# Nanobody mutations at a helical surface of MraZ

The target is the transcriptional regulator MraZ from Myxococcia, possibly a single domain of it.

Target sequence: MFTGRYEHTVDSKGRVAIPSKFREVLAGSYADDRLIITSFIDPCLIAYPVSEWRSFEERIRTLPRFDPKVLQLKRVLVSGATECPIDGNGRVLIPPVLRQFAGLEREVVWAGMVDTIEIWAKSAWEKMFAEARGNVGALGAALGDLGL

The starting binder is a 125-residue nanobody: EVQLVESGGGLVEAGGSLRLSCVASGLTLKYVSLAWFRQVPGQEREFVSHILHPRDRTYYADSVKGRFTISRDNAKNAMYLQMNELKPDDTAVYYCAAKFGSFLGIRQPSAYDFWGQGTQVTVSS

The predicted pose of the binder on its target:
Amino acid sequence: MFTGRYEHTVDSKGRVAIPSKFREVLAGSYADDRLIITSFIDPCLIAYPVSEWRSFEERIRTLPRFDPKVLQLKRVLVSGATECPIDGNGRVLIPPVLRQFAGLEREVVWAGMVDTIEIWAKSAWEKMFAEARGNVGALGAALGDLGL
Amino acid sequence: EVQLVESGGGLVEAGGSLRLSCVASGLTLKYVSLAWFRQVPGQEREFVSHILHPRDRTYYADSVKGRFTISRDNAKNAMYLQMNELKPDDTAVYYCAAKFGSFLGIRQPSAYDFWGQGTQVTVSS
Repeated sequence: MFTGRYEHTVDSKGRVAIPSKFREVLAGSYADDRLIITSFIDPCLIAYPVSEWRSFEERIRTLPRFDPKVLQLKRVLVSGATECPIDGNGRVLIPPVLRQFAGLEREVVWAGMVDTIEIWAKSAWEKMFAEARGNVGALGAALGDLGL
Repeated sequence: EVQLVESGGGLVEAGGSLRLSCVASGLTLKYVSLAWFRQVPGQEREFVSHILHPRDRTYYADSVKGRFTISRDNAKNAMYLQMNELKPDDTAVYYCAAKFGSFLGIRQPSAYDFWGQGTQVTVSS
């Protein structure tokens, strides 16, 4: 599973090193050197191991095909997904359209999200995290409703 | 509509064997993680075994390890549980279950998205 937060920099060509702890999980648990990278609601990118993406695609296939919410999900999350191989130096090239969406300039935060990874511009991460810490009390109640 | 259908249960004498099957429709089992649970009336569902997507890693409860074997046949869209050296304590309703994504420490029934109706296994002494 992916855990922890790691700060890295994006080079002038849009490449960024993948945290070594995340590469260990990819090699060990998934045996794959590719990521599926996409975007959704938050101003970040979401990176999936290929097998997790295939399972997510199967989940989508079981949903009502013509439900407007399912169509919106497919248009935003699925159609925007790009396979990004990890190069020999442990880096991934993030496509320009995804870098623009997430506001990725130079400094980025890689965040482990158990079975996925998030990639944030550092400033966007700091803003989101400050807001999340400010709401910890409400989060505690919501987690209780989920049985946590 | 997703359906999981168990079969192969029945009455067997202690020391005997049974093979349970779980066939799916509306769900491609190749892309999901699968498990067997069992339940004795008045008790919570108990983890028996799971087989994880993508590499078919198998895990067993200690009480069945070495006696039970979980497998998957993607061509038939089916999962199996071979049960050998059955004991009276193995008597239960057996359920197949399926989950999207990887199993992250999940032996809890609440983690599973789909369930079969169950098949009774009775082991007489």

The site is mainly helical, spanning target Gly28 to Tyr30 and much of Ser51 to Thr62, plus loop residues Ala31, Val114 and Asp115. All structures and binding outcomes here are computational predictions, not assay results. Numbering is sequential along each chain. Each round mutates the parent, the best nanobody so far, which stays in place unless a mutation is carried forward.

## 1. Phe100Leu

With the parent as the baseline, Phe100Leu in CDR3 lowers predicted affinity. Neither the starting nanobody nor this variant docks reliably, so contacts cannot explain the cost of losing the ring.

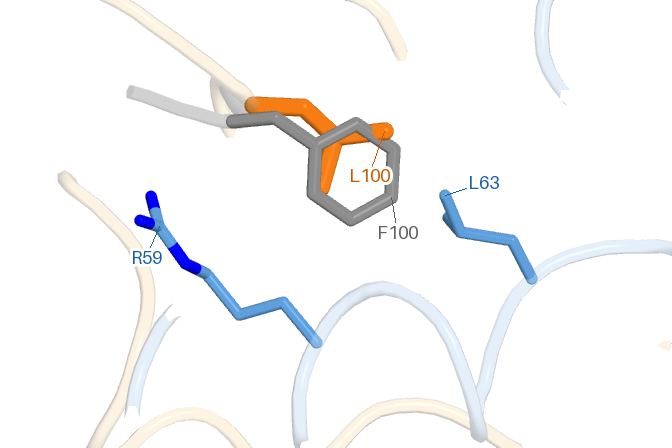
Phe100Leu near target Arg59 and Leu63, with the parent overlaid on the variant's pose (old side chain gray, new orange, target residues blue). These views use one predicted model apiece and draw its polar contacts as dashes; a bond that most other predictions lack is treated as absent in the text.

## 2. Phe100Asn, Ser102Asp and Leu104Ile

The CDR3 variant carrying Phe100Asn, Ser102Asp and Leu104Ile is predicted to bind more weakly than the parent. Its placement remains uncertain, and the three effects cannot be separated.

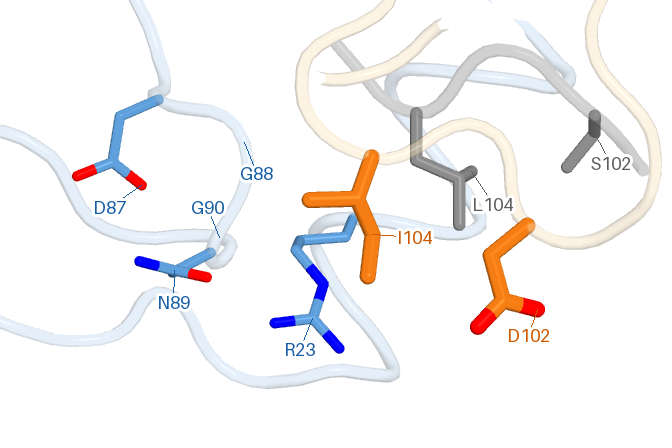
Leu104Ile and Ser102Asp near target Arg23, Asp87 and Asn89, with the parent overlaid on the variant's pose.

## 3. Pro54Tyr

The model suggests that Pro54Tyr in CDR2 leaves affinity about where it was. The aromatic side chain brings no well-defined binding mode.

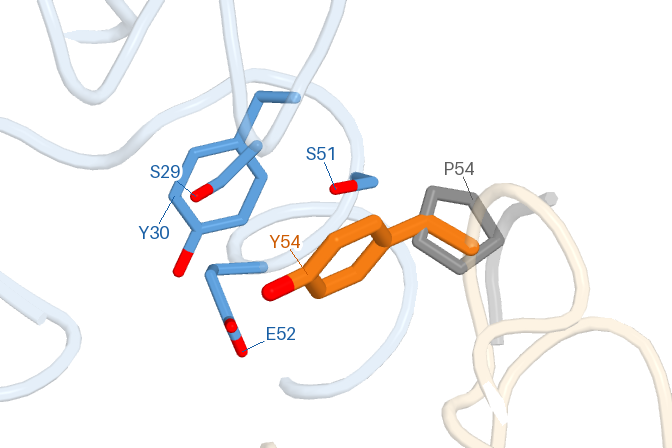
Pro54Tyr near target Ser29, Tyr30, Ser51 and Glu52.

## 4. Ser102Glu

Relative to the parent, Ser102Glu in CDR3 lowers predicted affinity. A negative charge may be unwelcome here, but there is no dependable pose to confirm this.

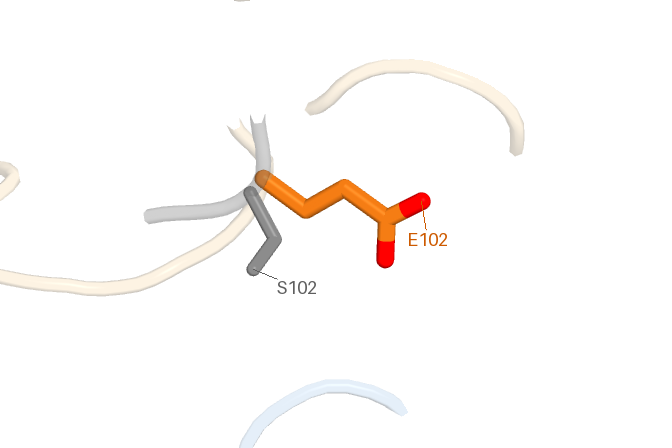
Ser102Glu with the parent overlaid on the variant's pose, and no target residue near enough to draw.

## 5. Pro54Val

The Pro54Val variant is predicted to bind more tightly than the parent. A defined pose emerges, with CDR2 Val54 resting against target Tyr30. Since tyrosine gives no gain here, valine's compact nonpolar shape probably matters beyond the mere removal of proline. Pro54Val is carried forward.

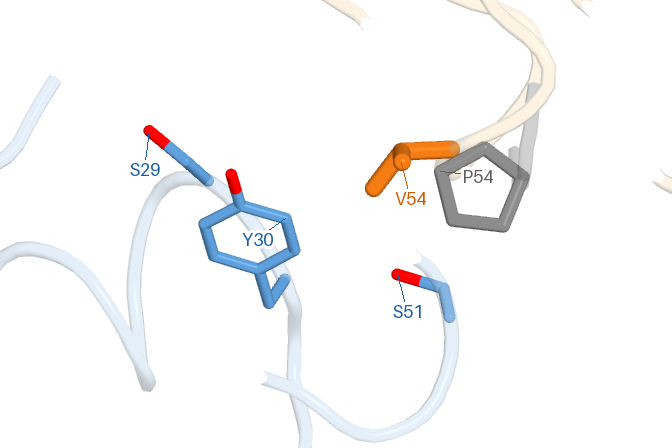
Pro54Val beside target Ser29, Tyr30 and Ser51.

## 6. Tyr31Lys, Phe100Leu and Phe114Leu

The model suggests that Tyr31Lys, Phe100Leu and Phe114Leu together leave affinity far lower, with no reliable pose. In the parent, CDR1 Tyr31 lies against target Arg54 and Glu58, and its backbone hydrogen-bonds to target Ser55. In CDR3, Phe100 covers target Glu58 and Arg59, while Phe114 grazes target Thr62. Removing three rings plausibly strips too much packing from this helix.

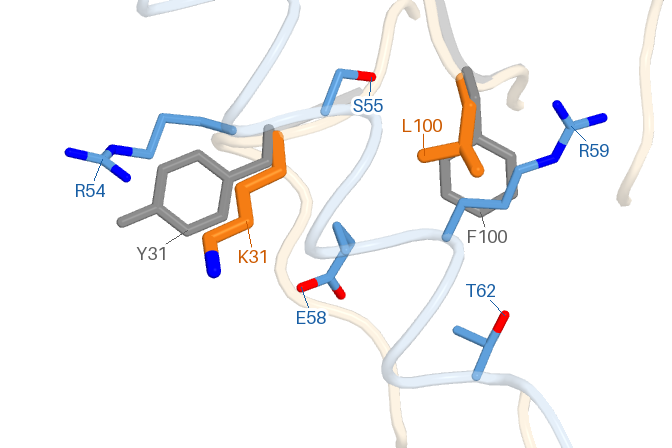
Tyr31Lys and Phe100Leu overlaid on the parent's pose, near target Arg54, Glu58 and Arg59.

## 7. Phe103Asn

Against the parent, Phe103Asn in CDR3 keeps predicted affinity near baseline. Phe103 lies against target Met1 and Tyr30, whereas Asn103 makes no persistent contact, so that packing appears dispensable.

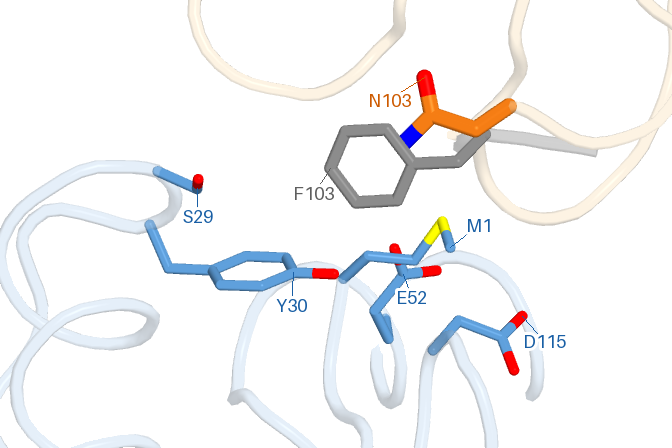
Phe103Asn near target Met1, Tyr30 and Asp115.

## 8. His53Arg

The His53Arg variant is expected to bind more weakly than the parent. CDR2 His53 hydrogen-bonds to the backbone of target Ser51 and nestles against target Ser51 and Ser55. With arginine the pose becomes uncertain, perhaps because the longer side chain fits poorly at such close range.

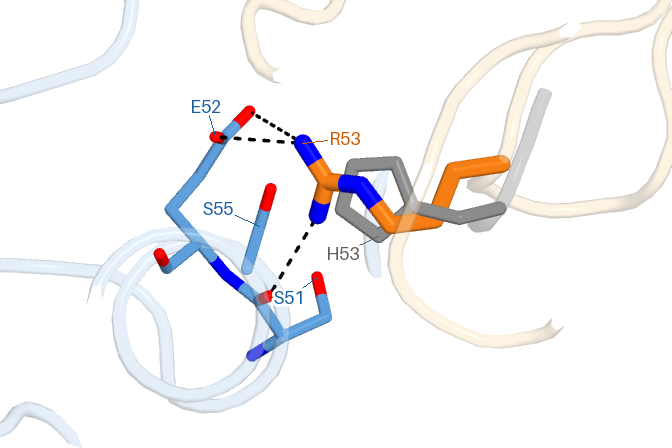
His53Arg beside target Ser51, Glu52 and Ser55.

## 9. Leu27Asn and Tyr31Arg

The model suggests that Leu27Asn with Tyr31Arg leaves affinity far lower and the docking unresolved. Both original CDR1 residues contact target Glu58, and Tyr31 also meets target Arg54. Their polar replacements may cover the nonpolar stems of these side chains less well.

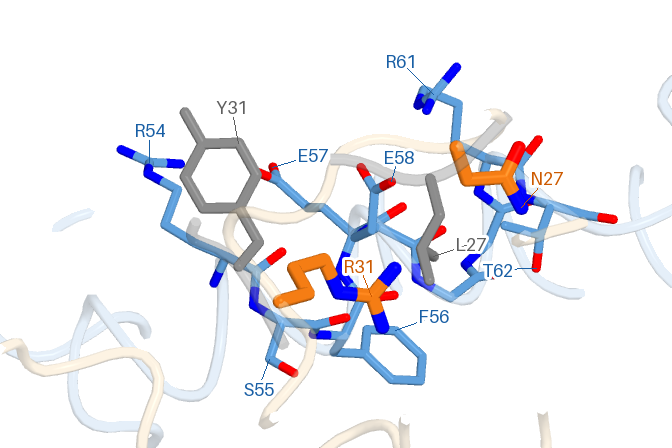
Tyr31Arg and Leu27Asn overlaid on the parent's pose, along target Arg54 to Thr62.

## 10. Gly26Leu, Arg55Leu and Phe103Asn

Compared with the parent, Gly26Leu, Arg55Leu and Phe103Asn together sharply lower predicted affinity, and no clear pose survives. CDR1 Gly26 skims target Glu58, Arg61 and Thr62, where leucine might crowd the helix. CDR2 Arg55 hydrogen-bonds to the backbone of target Gly28 and contacts target Ala31. Phe103Asn alone is neutral, which casts suspicion on the other two without separating them.

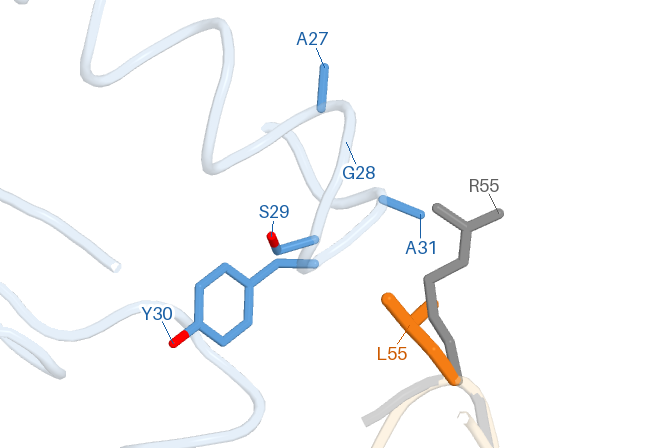
Arg55Leu overlaid on the parent's pose, near target Gly28, Tyr30 and Ala31.

## 11. Phe100Gly

The Phe100Gly variant is predicted to bind far more weakly than the parent. Glycine removes the ring that covers target Glu58 and Arg59, and the nanobody no longer docks convincingly. Lost packing is a likely cause, possibly compounded by a more flexible CDR3.

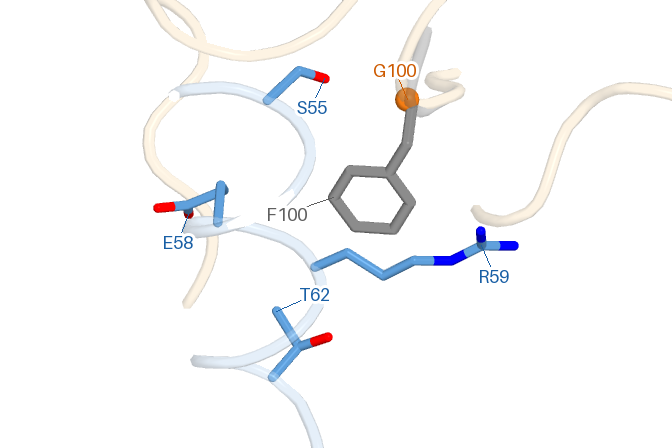
Phe100Gly overlaid on the parent's pose, near target Glu58, Arg59 and Thr62.

## 12. Leu52Ser and Phe103His

The model suggests that Leu52Ser with Phe103His leaves affinity far higher. His103 keeps the contact with target Met1, trades target Tyr30 for Val114 and Asp115, and hydrogen-bonds to that aspartate through both backbone and side chain. CDR2 position 52 has no lasting target contact before or after, though it could influence loop shape. Neither mutation can be credited alone, and both are carried forward.

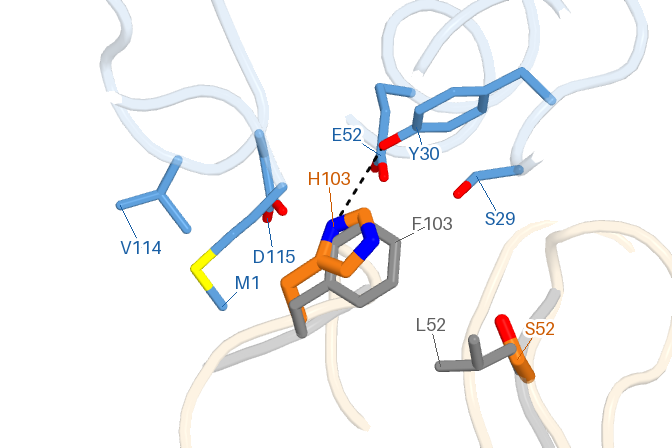
Phe103His and Leu52Ser, with target Met1, Tyr30, Val114 and Asp115.

## 13. His53Phe, Arg57Ser and His103Phe

With the parent as the baseline, His53Phe, Arg57Ser and His103Phe greatly lower predicted affinity, leaving no trustworthy pose. Phenylalanine side chains cannot reproduce the hydrogen bonds from His53 to target Ser51 and Glu52, or from His103 to target Asp115. CDR2 Arg57 only brushes target Ser29 in the parent. Each mutation's share is unknown.

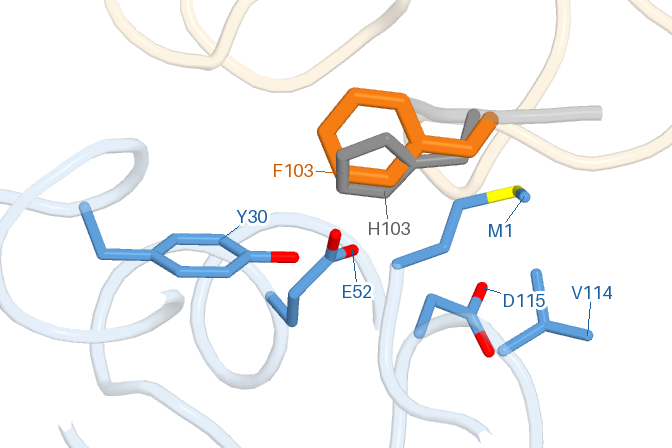
His103Phe near target Met1, Val114 and Asp115.

## 14. His103Asn

The His103Asn variant and the parent are predicted to bind about equally. Asn103 makes only glancing contact with target Asp115, losing histidine's hydrogen bonds. Binder Leu104 shifts from target Val114 to Met1, and His53 loses its bond to the target Ser51 backbone. The bonds to Asp115 thus seem unnecessary, hinting that Leu52Ser contributes to the gain in round 12.

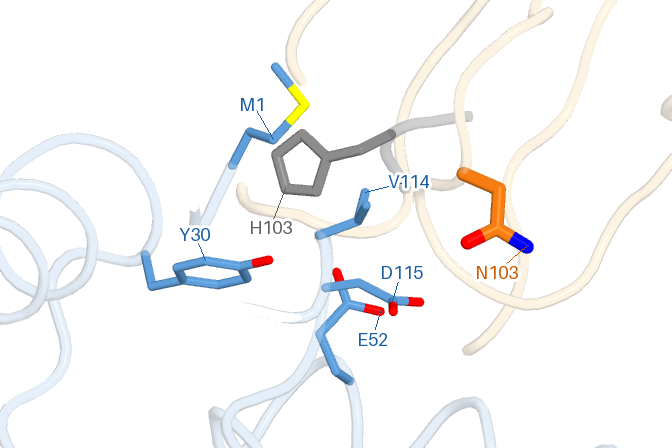
His103Asn near target Met1, Val114 and Asp115.

## 15. Arg55Leu, His103Asn and Leu104Lys

The model suggests that Arg55Leu, His103Asn and Leu104Lys together leave affinity higher. Leu55 keeps arginine's packing against target Tyr30 and Ala31 but gives up its hydrogen bond to the target Gly28 backbone. Nearby, binder Arg57 now lies against target Ser29 and bonds to its backbone.

Asn103 rests on target Asp115, Lys104 lacks leucine's contact with target Val114, and His53 loses its target Ser51 backbone bond and Ser55 contact. A better-seated CDR2 tip could explain the gain, but no single mutation is shown to cause it. All three are carried forward.

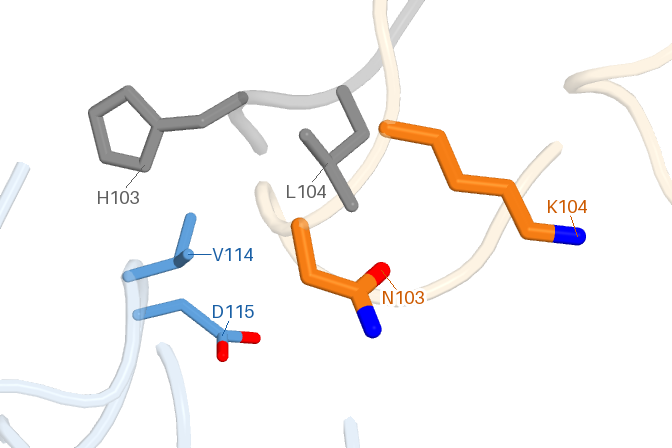
His103Asn and Leu104Lys near target Val114 and Asp115, with the parent overlaid on the variant's pose.

## 16. Leu55Ser

Relative to the parent, Leu55Ser steeply lowers predicted affinity. Contact with target Tyr30 and Ala31 disappears, as does the packing of binder Arg57 against target Ser29. Serine is probably too short to supply the nonpolar surface offered by leucine or by arginine's stem.

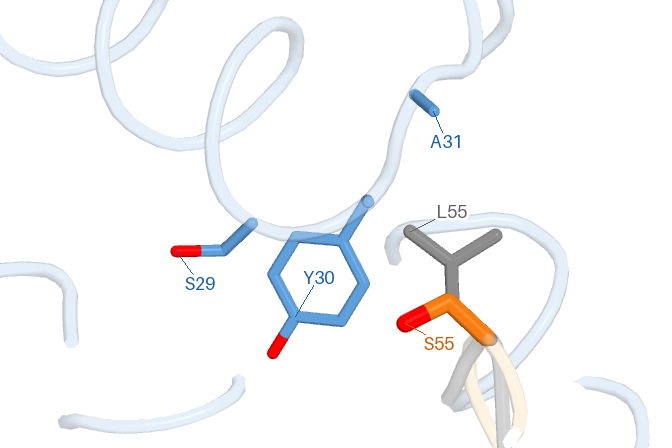
Leu55Ser beside target Ser29, Tyr30 and Ala31.

## 17. Tyr31Ser

The Tyr31Ser variant is expected to bind more weakly than the parent. Binder Ser31 retains the backbone hydrogen bond to target Ser55 and contact with target Glu58, but no longer reaches target Arg54. The ring's broader coverage therefore appears useful.

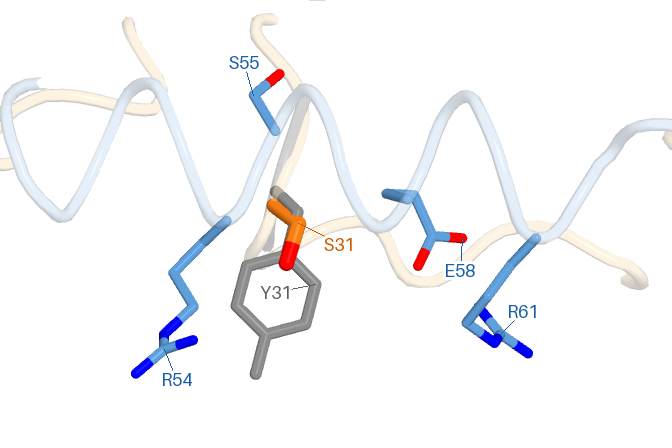
Tyr31Ser near target Arg54, Ser55 and Glu58.

## 18. Leu55Phe, Phe100Tyr and Ser102Gly

The model suggests that Leu55Phe, Phe100Tyr and Ser102Gly together leave affinity far lower, without a settled pose. In the parent, Ser102 hydrogen-bonds to target Glu52 through backbone and side chain, and glycine removes the hydroxyl. Larger residues at 55 and 100 might also disturb packing against target Tyr30 and Ala31, and Glu58 and Arg59, respectively. These effects cannot be separated.

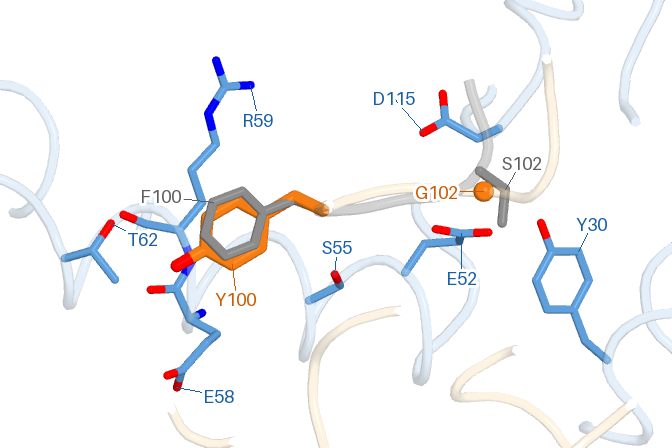
Phe100Tyr and Ser102Gly overlaid on the parent's pose, near target Glu52, Glu58 and Arg59.

## Final design and target preferences

The best design comes from round 15 and carries Leu52Ser, Pro54Val, Arg55Leu, Phe103Asn and Leu104Lys. It is predicted to bind far better than the start, with moderate confidence in the interface.

Final sequence: EVQLVESGGGLVEAGGSLRLSCVASGLTLKYVSLAWFRQVPGQEREFVSHISHVLDRTYYADSVKGRFTISRDNAKNAMYLQMNELKPDDTAVYYCAAKFGSNKGIRQPSAYDFWGQGTQVTVSS

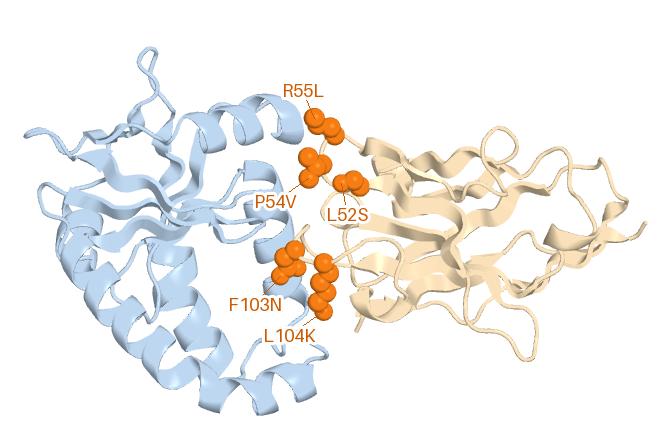
The final complex, with the target pale blue, the binder pale orange and side chains that differ from the start as orange spheres.

The predictions favor aliphatic binder residues against target Tyr30, namely Val54 and Leu55, the latter also covering target Ala31. Beside them, binder Arg57 hydrogen-bonds to the backbone of target Gly28 and Ser29. Along the helix, they favor aromatic Tyr31 and Phe100 over target Arg54, Glu58 and Arg59, with binder Leu27 and Thr28 also meeting Glu58.

Target Glu52 is paired with compact hydrogen-bond donors, binder His53 and Ser102, and the binder's Gly101 backbone bonds to target Ser55. Binder position 103 is tolerant, and Ser52 may help indirectly. The predictions argue against shrinking binder residues 31, 55 or 100, against arginine at 53 and, more tentatively, against an acidic residue at 102.